# Nanobody mutations at a replication initiation factor domain

A tryptophan on a β-strand marked the binding site on the target, a replication initiation factor domain-containing protein from Gammaproteobacteria. Around it lay neighbouring strands, a short helix and a glycine-rich loop. The binder was a 114-residue nanobody, numbered sequentially along its chain rather than by an antibody scheme. All structures and binding outcomes were computed, and none was measured experimentally.

Target sequence: MDYHVTRADACVDWVEEGLFDSLSAHLIAYAKDNGISINQQGDWARGQARTLYLGSPQSPVRICLYEKGYEQGGGAPLDWTRLEVRVKPK

Starting nanobody: QVQLQESGGGLVQAGGSLRLSCAASGSVSSLDPIGWYRQAPGKQREFVAISPPLQPILAGSVKGRFTISRDNAKNTVYLQMNSLEPEDTAVYYCNVDRGITDYWGQGTQVTVSA

The predicted pose of the binder on its target:
Amino acid sequence: MDYHVTRADACVDWVEEGLFDSLSAHLIAYAKDNGISINQQGDWARGQARTLYLGSPQSPVRICLYEKGYEQGGGAPLDWTRLEVRVKPK
Amino acid sequence: QVQLQESGGGLVQAGGSLRLSCAASGSVSSLDPIGWYRQAPGKQREFVAISPPLQPILAGSVKGRFTISRDNAKNTVYLQMNSLEPEDTAVYYCNVDRGITDYWGQGTQVTVSA
Repeated sequence: MDYHVTRADACVDWVEEGLFDSLSAHLIAYAKDNGISINQQGDWARGQARTLYLGSPQSPVRICLYEKGYEQGGGAPLDWTRLEVRVKPK
Repeated sequence: QVQLQESGGGLVQAGGSLRLSCAASGSVSSLDPIGWYRQAPGKQREFVAISPPLQPILAGSVKGRFTISRDNAKNTVYLQMNSLEPEDTAVYYCNVDRGITDYWGQGTQVTVSA
């Protein structure tokens, strides 16, 4: 049986139409201006179930912005945006 | 570690009310989102409500009937369920949702009779 230490993550949640679009655009511009790597997953063409990563997978700190409602199922608000700061212990 | 203990479930007639409680203990703070999910027999677990620091979030199917509140002094989250319908019958689970989280309670049964 494996025991896992919880990562020191922080998150903020909003339910607001259009917030993911505006916030992701600001974060992408910030990352480009500062040489921070960007990874985009999900259906960006349709604007559904999107995830934005700032920082490389090797980074000890990554920012993750995503449309959390799509992963919840069961009538969760689809305009639910979550911002996370993910810290990798090493 | 985090431990979650649900209470307040039971049998109620349609139109009635119940209040569920989730007492959290261990390494949990007032900044950790705590929420409720439910699972009816033969169905997938579905989101009901969550109480993150900024604002509560509820599933569309329960908005206007359910409310979620938090007592940080007791590290306890409450789900007030009003105007209950038979379709609300399920086991209700408390959850700490820190992004990558695995902390779940044991569940409490809610049964709504016609």

In the starting complex, binder F47, I50 and I57 packed against that tryptophan, target W80. The framework also met the target's helix and loop, while CDR3 reached a cluster of charged residues. Each trial mutated the running best, initially the starting nanobody.

## Trial 1: D97S/Y103H

In CDR3, D97 formed salt bridges with target K68 and R82, while Y103 had no steady contact. The variant was predicted to underperform the running best. It had no reliable pose, possibly because neutral serine could not pair with those positive charges.

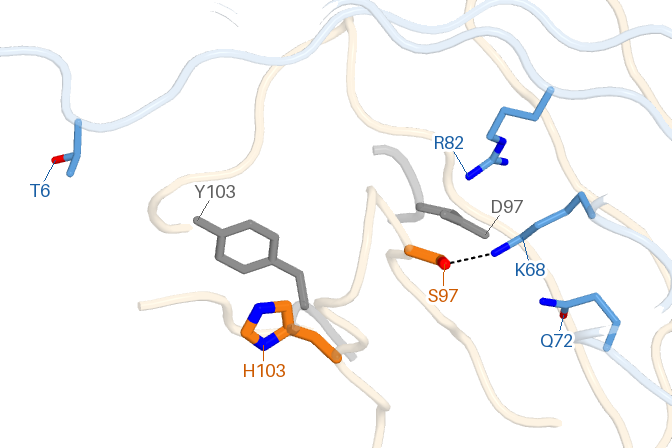
D97S/Y103H near target K68, Q72 and R82, with old side chains gray, new ones orange and target residues blue. The close-ups each come from a single predicted structure, whose polar contacts are dashed; some don't hold up in repeat predictions, and the text doesn't count them.

## Trial 2: Q55W/I57V

In CDR2, Q55 had no steady contact, and I57 packed against target V15, P77 and W80. In the computational screen, the pair was predicted to weaken binding. The binder could not be placed confidently. Valine may have underfilled the hydrophobic patch, although the bulky tryptophan could also have contributed.

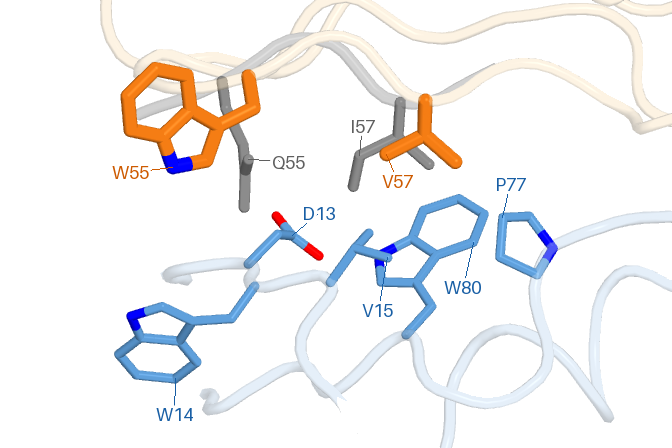
Q55W/I57V beside target W14, V15, P77 and W80.

## Trial 3: P33I/I50L

CDR1 residue P33 rested on target C11, and CDR2 residue I50 on target W80. According to the structural model, the mutations greatly decreased binding. No dependable pose emerged. Both replacements were hydrophobic, suggesting that side-chain shape or proline's rigidity mattered.

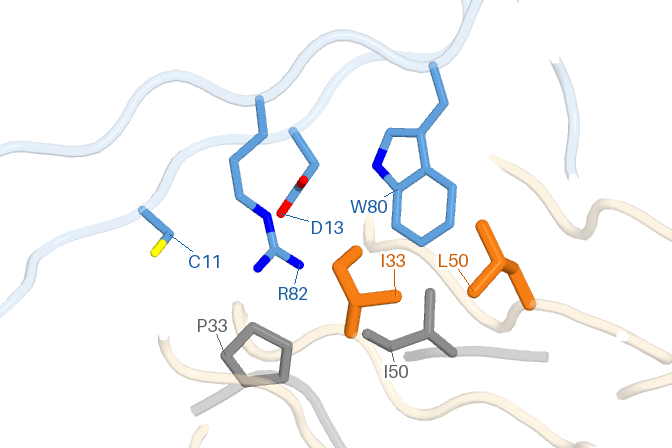
P33I/I50L near target C11 and W80.

## Trial 4: L58F/Y103K

CDR2 residue L58 only grazed target P77, and CDR3 residue Y103 had no lasting contact. The variant was predicted to bind about as tightly as the running best, which was retained. The new residues were equally peripheral, probably explaining the tolerance, although binder Y37 lost its hydrogen bond to target Q72 and binder I100 left target R86.

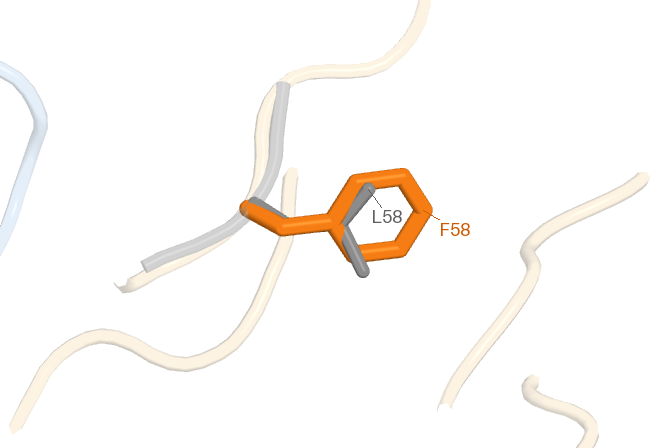
L58F, with no target residue close enough to be drawn.

## Trial 5: L54F/D97W

CDR2 residue L54 packed against target V12, and D97 paired with target K68 and R82. When assessed, the variant fell far below the running best in predicted binding. Its pose was uncertain. Tryptophan removed the negative charge, and either aromatic ring may have crowded the interface.

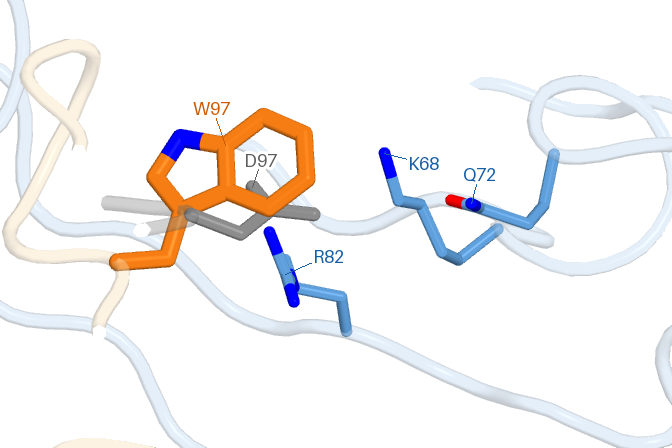
D97W near target K68, Q72 and R82.

## Trial 6: D97G/G99R

Beside the salt bridges of D97, CDR3 residue G99 lightly touched target Y66, R82 and E84. The screen predicted much weaker binding and gave no trustworthy pose. Removing an acid and adding a base probably made CDR3 a poor match for the target's positive charges.

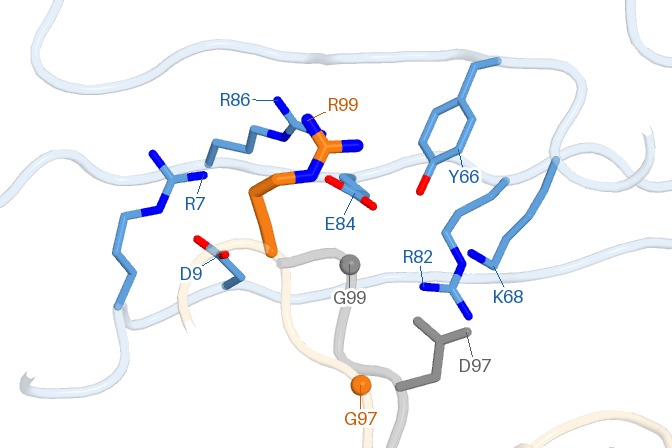
D97G/G99R laid onto the earlier design's pose, near target Y66, K68, R82 and E84.

## Trial 7: P52S/D102Y

CDR2 residue P52 packed against target D13, while CDR3 residue D102 had no steady contact. According to the model, the mutations increased binding, and the variant became the running best.

S52 kept the packing and added a hydrogen bond to target D13, using a hydroxyl that proline lacks. Y102 reached the helix and hydrogen-bonded to target K68 and E71. Binder Q55 also began packing on target W14 and bonding to the backbone of target V15. These polar contacts plausibly explained the gain, but neither mutation was tested alone.

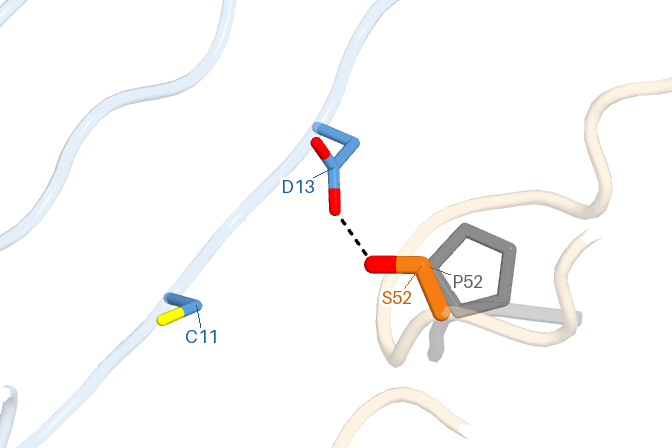
P52S beside target C11 and D13.

## Trial 8: L54K/Q55F

L54 now packed against target V12 and W14, while Q55 touched target W14 and bonded to the V15 backbone. The variant was predicted to bind less tightly than the running best. K54 barely reached W14, F55 lay against target D13, W14 and V15, and binder P33 left target C11. The ring's packing apparently did not compensate for losing leucine's contacts and glutamine's hydrogen bond.

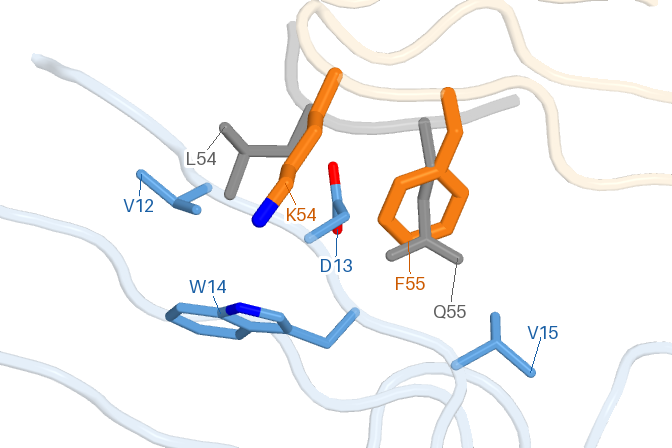
L54K/Q55F along target V12, D13, W14 and V15.

## Trial 9: P53I/I100H

CDR2 residue P53 grazed target C11, and CDR3 residue I100 packed against target R7 and R86. The variant outperformed the running best in prediction and replaced it. I53 packed on target V12, while H100 stayed against target R7 and hydrogen-bonded to target D9. A hydrophobic partner for valine and a polar ring among charged residues may both have helped.

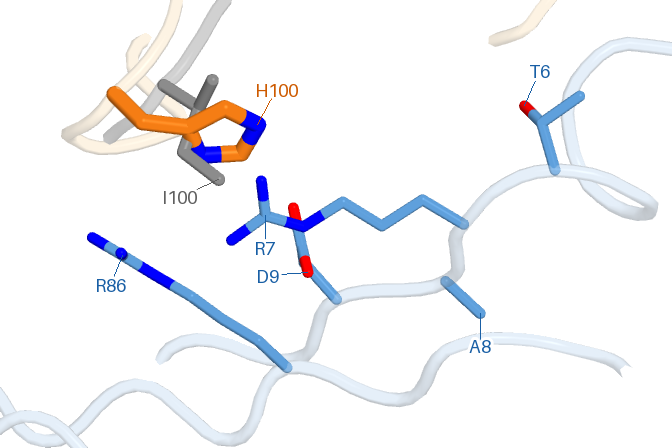
I100H near target R7, D9 and R86.

## Trial 10: L54D/Y102W

L54 covered target V12 and W14, and Y102 at this stage hydrogen-bonded to target K68. The pair was predicted to weaken binding sharply. Both new residues made only glancing contact, and binder I53 and Q55 lost their hold on the strand. Aspartate probably suited neither the hydrophobic surface nor the adjacent target D13, and tryptophan lacked tyrosine's hydroxyl.

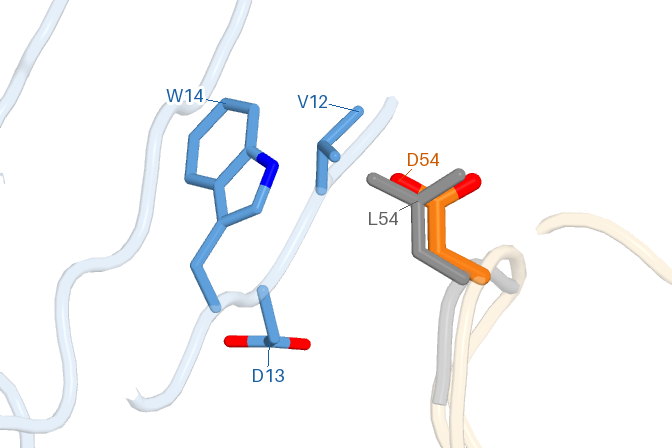
L54D beside target V12, D13 and W14.

## Trial 11: I57F/H100K

I57 packed against target D13, V15, P77 and W80, while H100 touched target R7 and bonded to D9. Modelled binding decreased greatly. F57 retained only target V15 and W80, and K100 moved to target Y66. New hydrogen bonds formed to target Q72, G74 and E84, but binder Q55 and G60 lost theirs to the target backbone. The binder had apparently shifted into a less favorable fit.

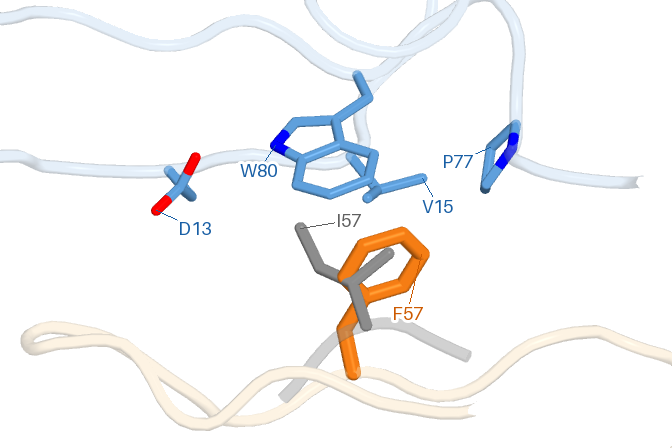
I57F among target D13, V15, P77 and W80.

## Trial 12: I57F/A59P

I57 occupied the same patch, and CDR2 residue A59 packed against target G75. The variant was expected to bind far less tightly than the running best. F57 touched target V15 and P77 but not W80, P59 barely met the loop, and binder I53 and Q55 lost their contacts. Q55 had disengaged in both I57F variants, suggesting that the ring displaced CDR2.

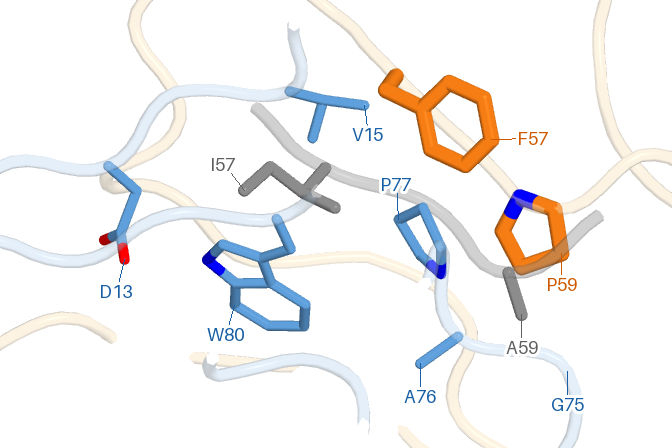
I57F/A59P near target V15, G75, P77 and W80.

## Trial 13: S27L/I57Q

CDR1 residue S27 made no steady contact, whereas I57 sat against target D13, V15, P77 and W80. On assessment, predicted binding fell far short of the running best, with no credible pose. A polar amide in a largely hydrophobic patch was the likelier cause.

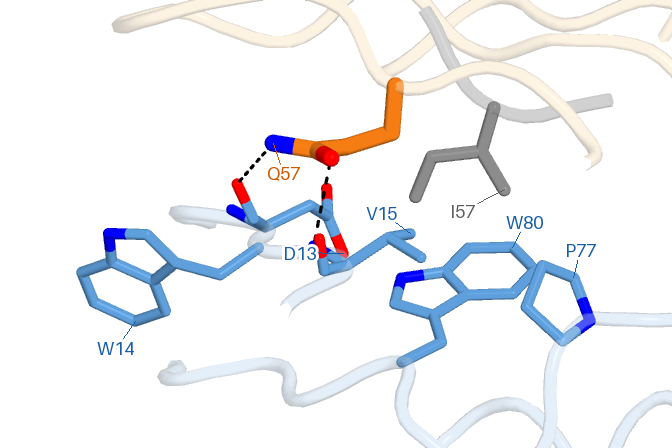
I57Q near target V15, P77 and W80.

## Trial 14: P33K/R98M

P33 packed on target C11, and CDR3 residue R98 brushed target C11, R82 and E84. The screen predicted a large loss of binding. K33 kept the C11 contact and formed a salt bridge with target D13, while M98 remained marginal. However, binder S52 lost D13 and binder I53 lost target V12. As in trial 3, a larger residue at position 33 may have disturbed the fit against the strand.

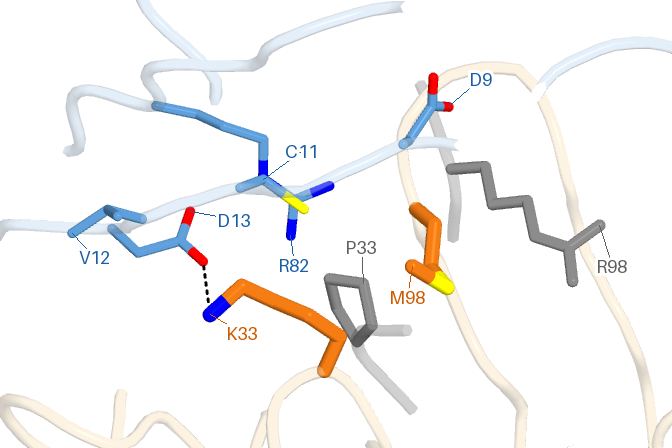
P33K/R98M near target C11, D13 and R82.

## Trial 15: I53V/D97G

I53 packed on target V12, and D97 bridged target K68 and R82. According to the model, binding dropped steeply. V53 only skimmed target C11, and G97 barely reached target R82. Binder R98 gained packing on target D9, but binder Q55 and H100 lost their hydrogen bonds. The missing salt bridges probably contributed, consistent with every earlier replacement of D97.

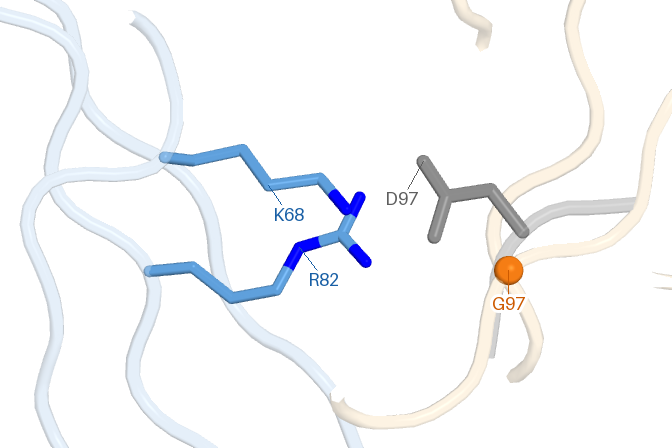
D97G beside target K68 and R82.

## Trial 16: S29T/I34M

Neither S29 nor I34, both in CDR1, contacted the target steadily. The variant was predicted to bind more tightly than the running best and was carried forward.

The new residues also stayed off the target, but binder L31 gained a backbone-to-backbone hydrogen bond with target C11. Binder I57 left target D13, and binder D97 lost a backbone hydrogen bond to target R82 and approached the like-charged target E84. CDR1 may have settled differently, although the contacts did not clearly explain the gain.

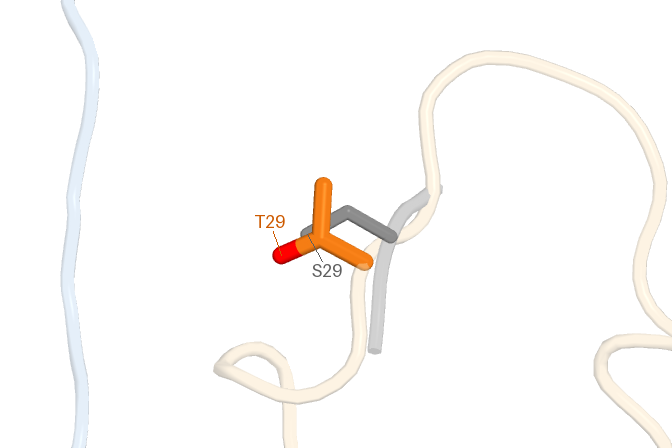
S29T, with no target residue near enough to be shown.

## Final design

The best design overall came from trial 16 and carried S29T/I34M/P52S/P53I/I100H/D102Y. Its predicted binding was far better than that of the starting nanobody, and its interface was modelled with moderate confidence.

Final nanobody: QVQLQESGGGLVQAGGSLRLSCAASGSVTSLDPMGWYRQAPGKQREFVAISSILQPILAGSVKGRFTISRDNAKNTVYLQMNSLEPEDTAVYYCNVDRGHTYYWGQGTQVTVSA

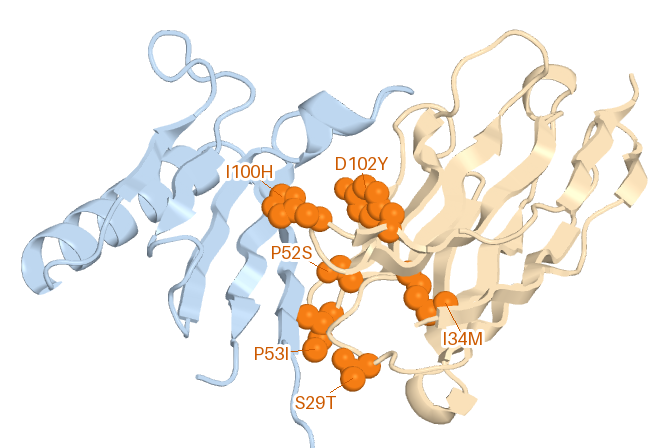
The final complex, with the target pale blue, the binder pale orange and side chains that differ from the start as orange spheres.

## What the target favored

The predictions favored hydrophobic packing around target W80 from binder F47, I50 and I57, with isoleucine preferred at 57. They also favored an acid at binder position 97, facing target K68 and R82. Along the target strand from A10 to V15, the preferred binder residues were a compact P33, a hydroxyl-bearing S52, an aliphatic L54 and a hydrogen-bonding Q55. Binder L31 and G60 supplied backbone hydrogen bonds, while binder Y37 and Y102 bonded to the target helix. Binder I53 and H100 arrived with a predicted gain, but their contacts were not evident in the final model.

The predictions disfavored removing the acid at binder position 97, enlarging residue 33, placing a charged or aromatic residue at 54, and putting a smaller, aromatic or polar residue at 57. New contacts did not pay off when established ones along the strand were lost. Because mutations were always paired, these single-position preferences remained inferences.